# Side-chain changes in a minibinder for a Planctomycetota STAS domain protein

The starting design was a 93-residue helical minibinder, modelled against a STAS domain-containing protein from Planctomycetota.

Target sequence: MGIRLFSEDILMIDLPPQPQQSDEFETLNTMLGDTVDCDVVMNFSSVEMLTSESICGLLILAKLLGGAGHELVLCGLPPAINDIFVRTGLLSVFTFADTQAEALARVQGDEVSCTGA

Starting binder: HNKKRKFKGKERKILILFFEDLAIYLKEEFGVDEKVIEKAIKYIKNMEVSEEIEEKFEEVKEEYENVDENDPKEVRKLVALQFDLFLMILYSQ

Binder helix 4 lay across the target, with Phe83 against target Ser52, Ile55, Cys56 and Thr88, and its far end reaching target Asp83 and Arg87. From helix 1, binder Glu29 formed a salt bridge with target Lys63, and Phe30 rested on a neighbouring hydrophobic patch. Binder Val32, in the following loop, touched target Leu90 and Val93.

All structures and binding effects described here were computed, not measured. Each mutant was compared with the parent sequence, meaning the best design up to that point.

## 1. D84Q

Binder Asp84, on helix 4, packed against target Ser52 and hydrogen-bonded to it through both side chain and backbone. With glutamine there, predicted affinity decreased. The mutant had no reliable pose, so it is only an inference that the longer side chain fitted poorly beside the serine.

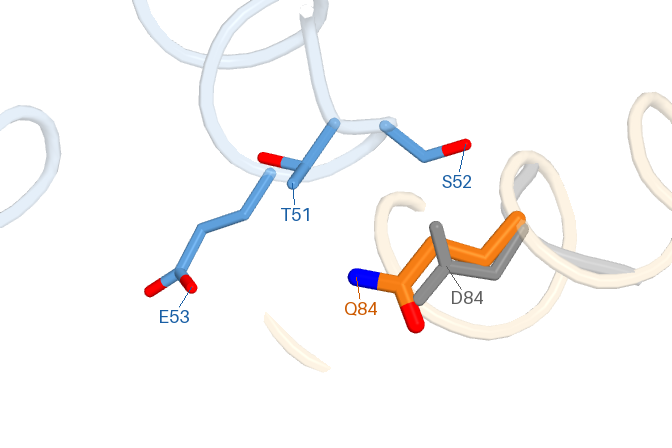
D84Q, overlaid on the parent's pose near target Thr51, Ser52 and Glu53, with the old side chain gray, the new one orange and target residues blue. These views use one predicted model apiece and draw its polar contacts as dashes; some don't hold up in repeat predictions, and the text doesn't count them.

## 2. V79M + Y91A

On binder helix 4, Val79 touched target Cys56, while Tyr91 hydrogen-bonded to target Asp83 and lay against Arg87. The pair of changes was inferior by the score, and the binder could not be placed with confidence. Alanine lacks tyrosine's ring and hydroxyl, a plausible cost, but the methionine may also have contributed.

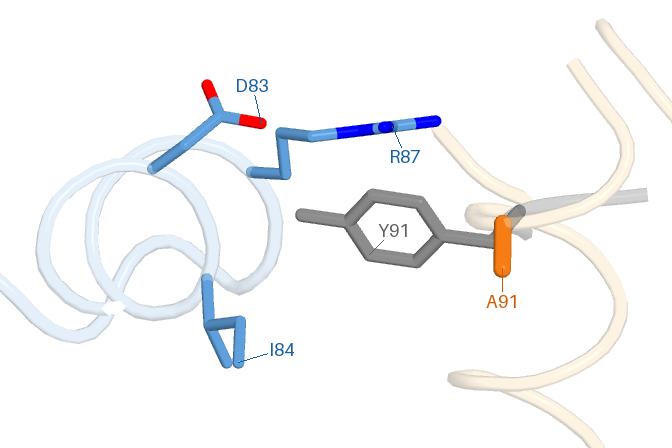
Y91A beside target Asp83, Ile84 and Arg87.

## 3. K27H + I37Y

Neither Lys27 on binder helix 1 nor Ile37 on helix 2 made lasting contact with the target. Computed binding went up, and both changes were carried forward. Tyr37 hydrogen-bonded to the backbone of target Thr88, His27 stayed out of contact, and binder Asp84 lost its backbone bond to target Ser52. Tyrosine's reach and hydroxyl offer the likelier explanation, although neither change was tested alone.

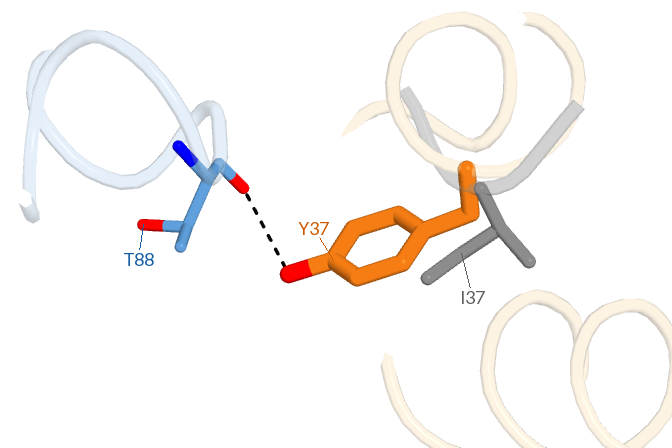
I37Y next to target Thr88.

## 4. I24N

Binder Ile24, on helix 1, had no steady partner on the target. Asparagine left predicted affinity essentially unchanged, and the parent sequence was kept. The new residue made no steady contact either, consistent with a position outside the interface.

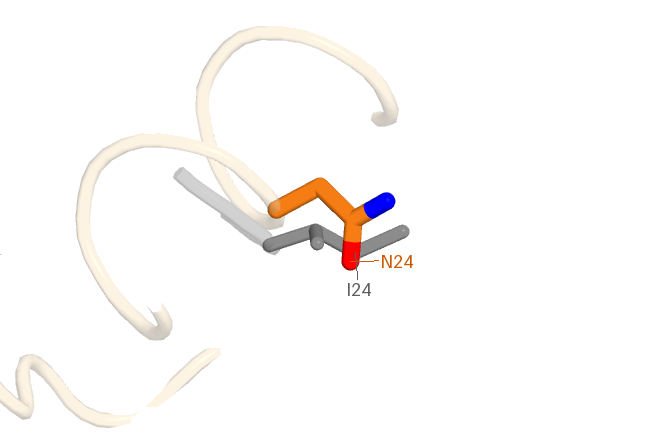
I24N, with no target residue near enough to draw.

## 5. V36P

Binder Val36, early in helix 2, packed against target Thr88 and Gly89. Proline was predicted to stabilize the complex, and this mutant became the parent sequence. Pro36 kept those contacts and added target Arg87. Nearby, binder Val32 gained target Leu59 and Gly89, and binder Asp33 formed a backbone-to-backbone hydrogen bond with Gly89. Proline often suits the first turn of a helix, and here it may have set the preceding loop against the target.

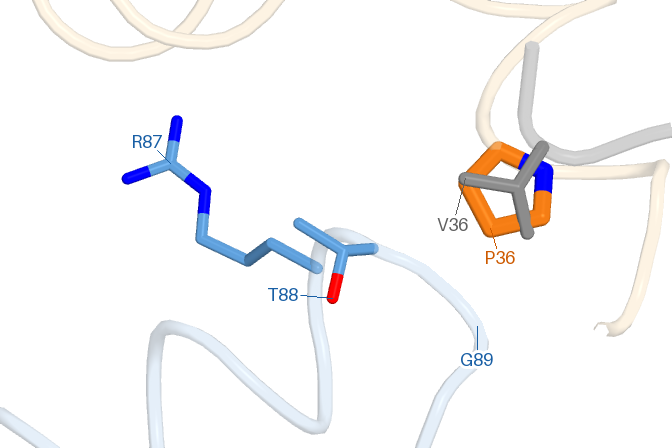
V36P against target Arg87, Thr88 and Gly89.

## 6. Y91D

Binder Tyr91 now hydrogen-bonded to target Asp83 and the backbone of Ile84, and packed on Ile84 and Arg87. Computed binding went down with aspartate, which only grazed Arg87. It was probably too short to replace the ring, and its charge was a poor match for target Asp83.

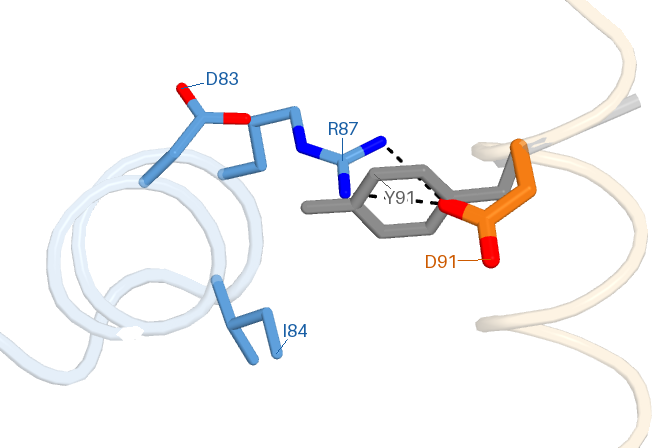
Y91D near target Asp83, Ile84 and Arg87.

## 7. F30Y

Binder Phe30 covered target Leu59, Ile60 and Lys63. The tyrosine mutant was about level by the score and was not adopted. Its ring covered the same residues, while binder Asp84 picked up packing on target Ser52. The added hydroxyl found no hydrogen-bond partner on the target, suggesting that the ring did the work.

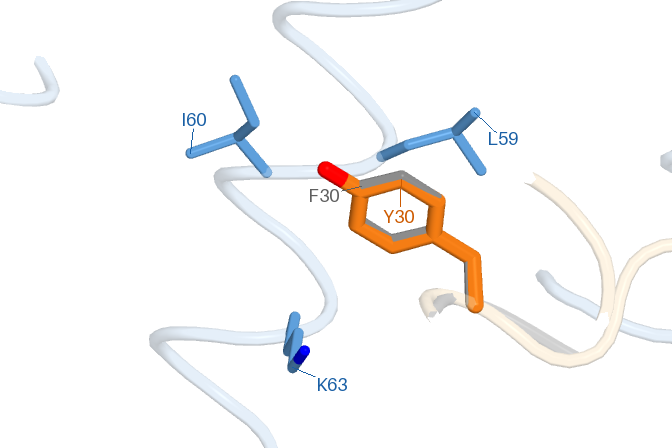
F30Y over target Leu59, Ile60 and Lys63.

## 8. D33L

Asp33, in the binder loop before helix 2, lay against target Gly89 and bonded to it backbone to backbone. Predicted affinity decreased sharply with leucine, and no dependable pose emerged. Leucine has the same backbone groups, so the effect was probably indirect: aspartate often caps helices and supports turns, and may have held this loop in shape.

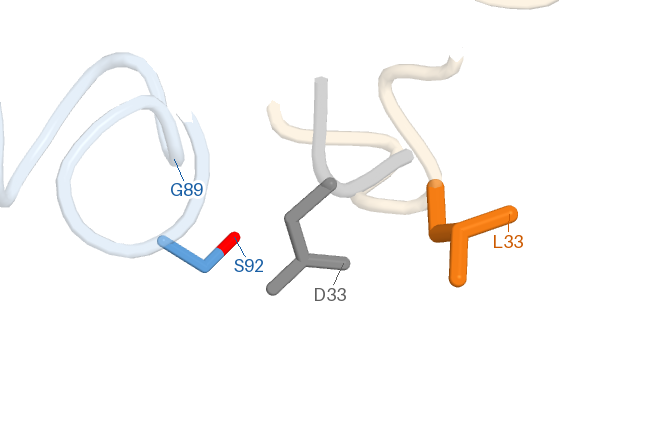
D33L near target Gly89 and Ser92.

## 9. A80D + Y91D

Binder Ala80, on helix 4, made a backbone hydrogen bond to target Ser52, and Tyr91 engaged target Asp83, Ile84 and Arg87. Together the aspartates were predicted to destabilize the complex. Asp80 merely brushed target Ser52 and Cys56, and Asp91 held no steady contact. Y91D had already been unfavorable alone, so the effect of A80D remained unclear.

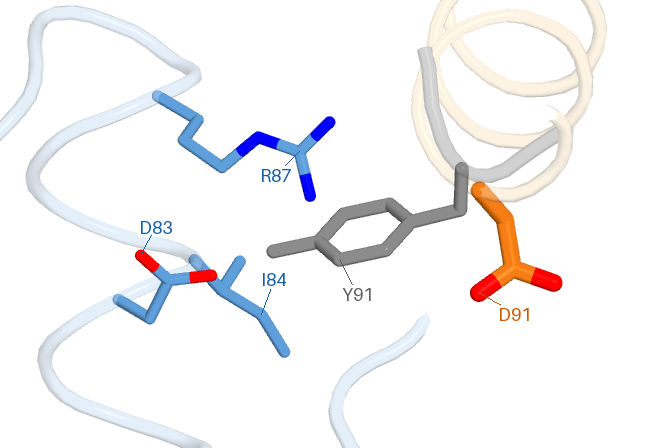
Y91D, from the double mutant, with target Asp83, Ile84 and Arg87.

## 10. D84R

In this parent sequence, binder Asp84 hydrogen-bonded to target Ser52. Arginine proved inferior by the score. It scarcely reached the serine, and binder Phe86 lost its packing on target Thr88. As with glutamine, a longer side chain seemed to suit this spot less well.

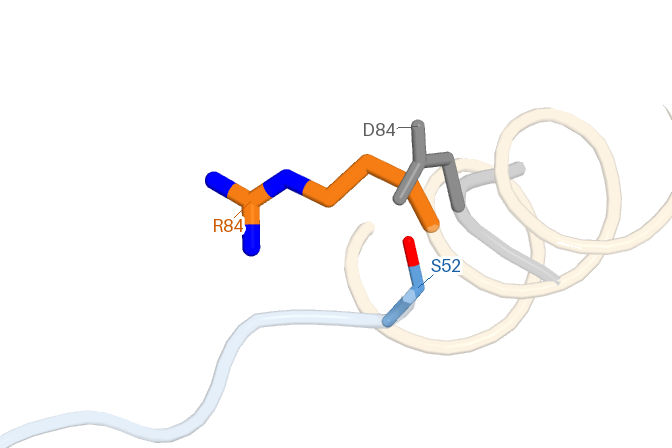
D84R beside target Ser52.

## 11. F83L

Binder Phe83, in the middle of the helix 4 contact face, packed on target Ser52, Ile55 and Thr88. Predicted affinity increased with leucine, and the change was carried forward. Leu83 kept Ser52 and Ile55 but not Thr88. Binder Pro36 also lost target Thr88, and binder Tyr91 lost its bond to the backbone of target Ile84. These losses do not explain the gain; perhaps the smaller hydrophobic side chain simply fitted more comfortably.

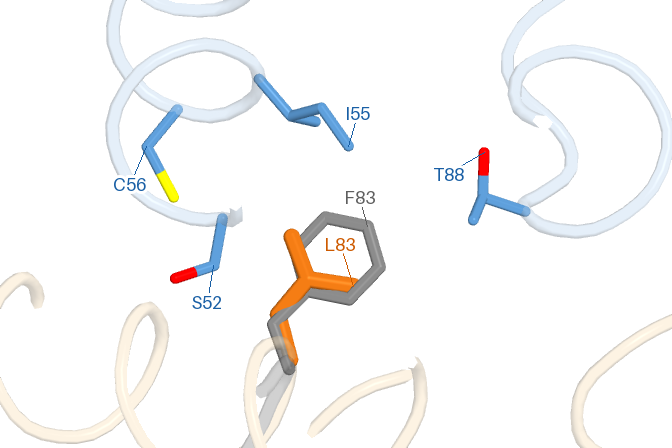
F83L among target Ser52, Ile55, Cys56 and Thr88.

## 12. L90Y

Binder Leu90, near the end of helix 4, packed on target Arg87 and bonded to it through its own backbone. Tyrosine lowered computed binding. It still packed on Arg87 and hydrogen-bonded to it, but binder Tyr91 lost that arginine and binder Leu87 lost target Ser52. Binder Asp84 bonded to Ser52 while coming close to the like-charged target Glu53. The ring may have nudged the helix out of position.

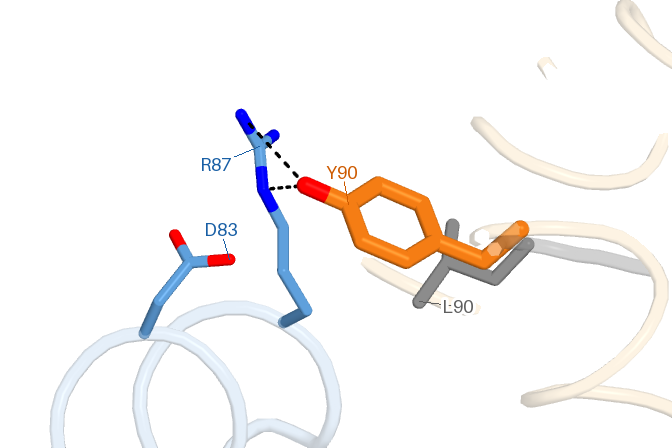
L90Y near target Asp83 and Arg87.

## 13. E28K + A80K

Binder Glu28, on helix 1, had no persistent target contact, while Ala80 made its backbone bond to target Ser52. Computed binding hardly moved, so the parent sequence stayed. Lys28 remained out of contact. Lys80 kept the backbone bond, formed a salt bridge with target Glu53 and packed on Cys56, and binder Asp84 bonded to Ser52. An exposed salt bridge may barely repay the water it displaces, or the two changes may have offset each other.

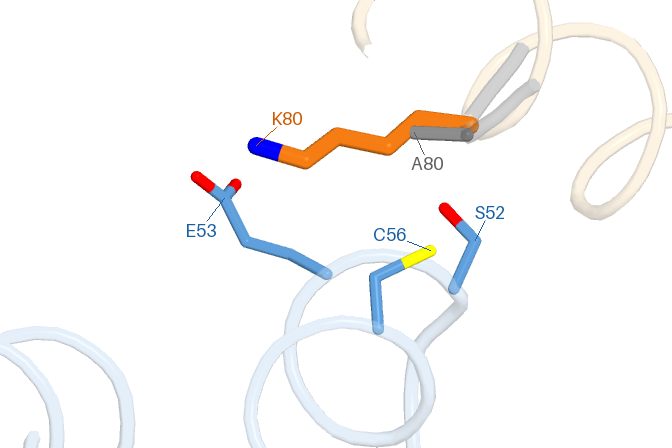
A80K with target Ser52, Glu53 and Cys56.

## 14. D33L + F86W

Binder Asp33 held its backbone bond to target Gly89, and Phe86, on helix 4, rested on target Thr88. This mutant was far inferior by the score. Leu33 made no steady contact, and Trp86 only skimmed target Arg87 and Thr88. Binder Val32 lost target Leu59 and Gly89, and Pro36 lost target Arg87. New packing by binder Glu34, Asp84 and Leu87 evidently did not compensate. The rearranged loop fits the earlier D33L result, leaving tryptophan's share uncertain.

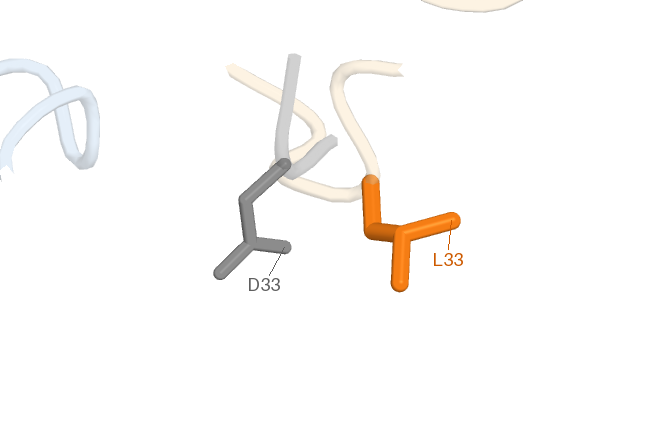
D33L, with the old binder overlaid on the new pose and no target residue close enough to draw.

## 15. F30V + L87N

Binder Phe30 covered target Leu59, Ile60 and Lys63, and binder Leu87, on helix 4, packed against target Ser52. Computed binding fell steeply, and the model gave no trustworthy pose. Shrinking one hydrophobic side chain and making another polar probably removed packing on two helices, though their effects could not be separated.

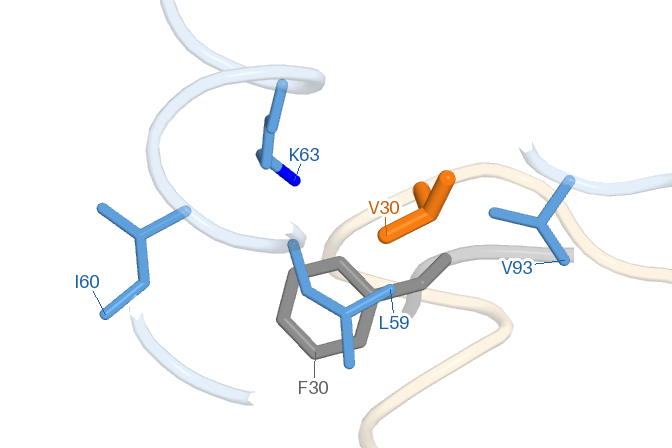
F30V near target Leu59, Ile60, Lys63 and Val93.

## 16. Y37T + D84E

Binder Tyr37 packed on target Thr88 and bonded to its backbone, whereas binder Asp84 now had only marginal contact with target Ser52. The pair was predicted to destabilize the complex greatly. Thr37 made no steady contact, and Glu84 remained marginal. Binder Val32 lost target Leu59, although Pro36 regained target Thr88 and Tyr91 its bond to target Ile84. Threonine was probably too short to stand in for tyrosine, but lengthening residue 84 had also been unfavorable before.

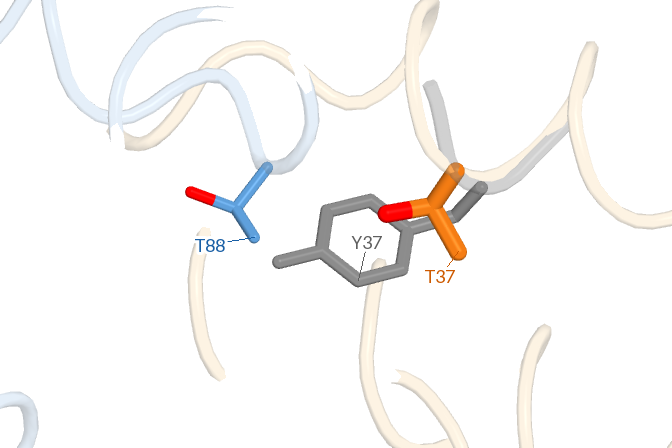
Y37T beside target Thr88.

## 17. Y91W

Binder Tyr91 hydrogen-bonded to target Asp83 and packed on Ile84 and Arg87. With tryptophan, predicted affinity decreased. Of those partners it kept only Ile84, while binder Asp84 bonded to target Ser52. An aromatic ring alone was apparently insufficient, and tyrosine's shape and hydroxyl both seemed to matter.

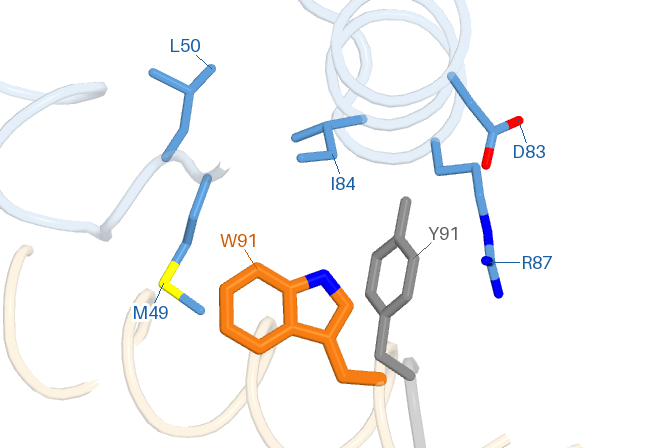
Y91W among target Met49, Leu50, Asp83, Ile84 and Arg87.

## 18. L83Q + D84Y

Binder Leu83 packed on target Ser52 and Ile55, and its neighbour Asp84 just brushed Ser52. Computed binding went down by a wide margin. Gln83 kept Ser52 but lost Ile55, and Tyr84 made little contact. A polar amide is a poor partner for isoleucine, though the bulk at position 84 may share the blame.

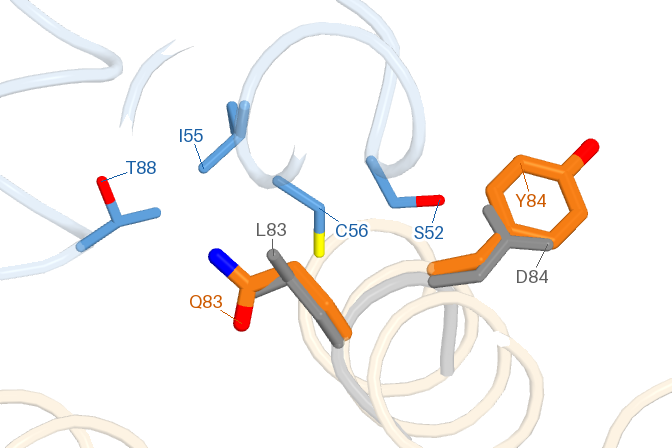
L83Q and D84Y near target Ser52, Ile55, Cys56 and Thr88.

## 19. L83W + L90H

Binder Leu83 sat on target Ser52 and Ile55, and binder Leu90 packed on target Arg87 and made a backbone bond to it. A large decrease in predicted affinity followed. Trp83 spread across target Ile55, Cys56, Leu59, Thr88 and Leu90, and His90 packed on and bonded to Arg87. Binder Pro36 regained target Thr88 and Asp84 bonded to target Ser52, but binder Leu87 lost Ser52, as it had with L90Y. Either ring may have displaced helix 4 despite the broader contact.

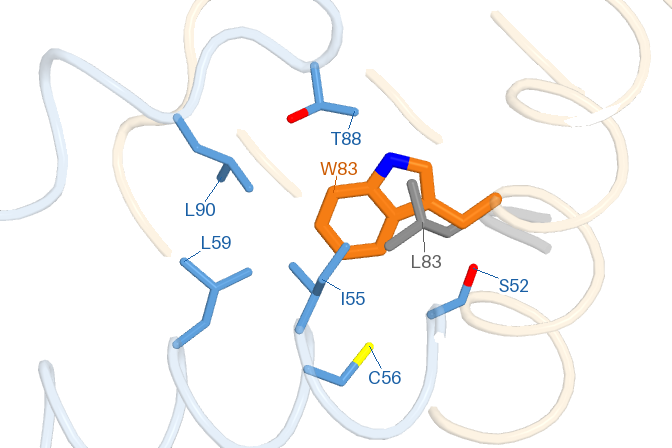
L83W against target Ser52, Ile55, Cys56, Leu59, Thr88 and Leu90.

## The resulting design and what the target favors

The best design was mutant 11, carrying K27H + V36P + I37Y + F83L. It was far superior to the start by the score, and its interface was predicted with confidence.

Final binder: HNKKRKFKGKERKILILFFEDLAIYLHEEFGVDEKPYEKAIKYIKNMEVSEEIEEKFEEVKEEYENVDENDPKEVRKLVALQLDLFLMILYSQ

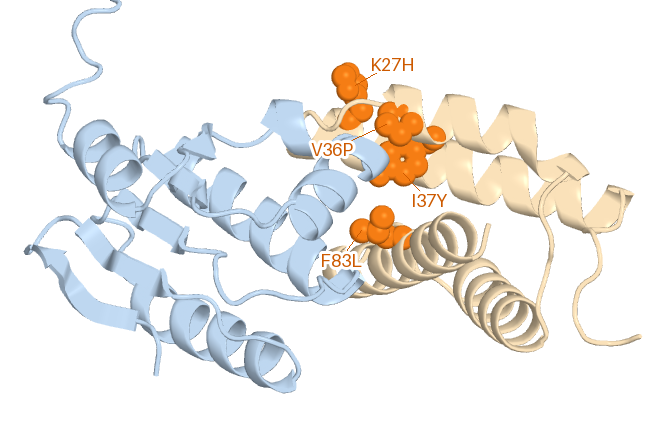
The whole final complex, with the target pale blue, the binder pale orange and side chains that differ from the start as orange spheres.

The predictions favored a binder that fitted closely around target Arg87, Thr88 and Gly89. That meant aspartate at binder position 33, proline at 36 and, probably, tyrosine at 37 to reach the target backbone. Beside them, binder Val32 and an aromatic ring at 30, either phenylalanine or tyrosine, covered the hydrophobic surface around target Leu59, with binder Glu29 paired to target Lys63.

On binder helix 4, the predictions favored a medium-sized hydrophobic residue at 83 against target Ile55, a short aspartate at 84, leucine at 90 and tyrosine at 91 to meet target Asp83 and Arg87. Binder Phe86 and Leu87 supplied further packing but were changed only in pairs.

They argued against leucine at binder position 33, longer side chains at 84, rings at 90 and each replacement tried for Tyr91. With less certainty, they also disfavored polar or very large residues at 83. Extra contacts, even a salt bridge, did not by themselves raise predicted affinity.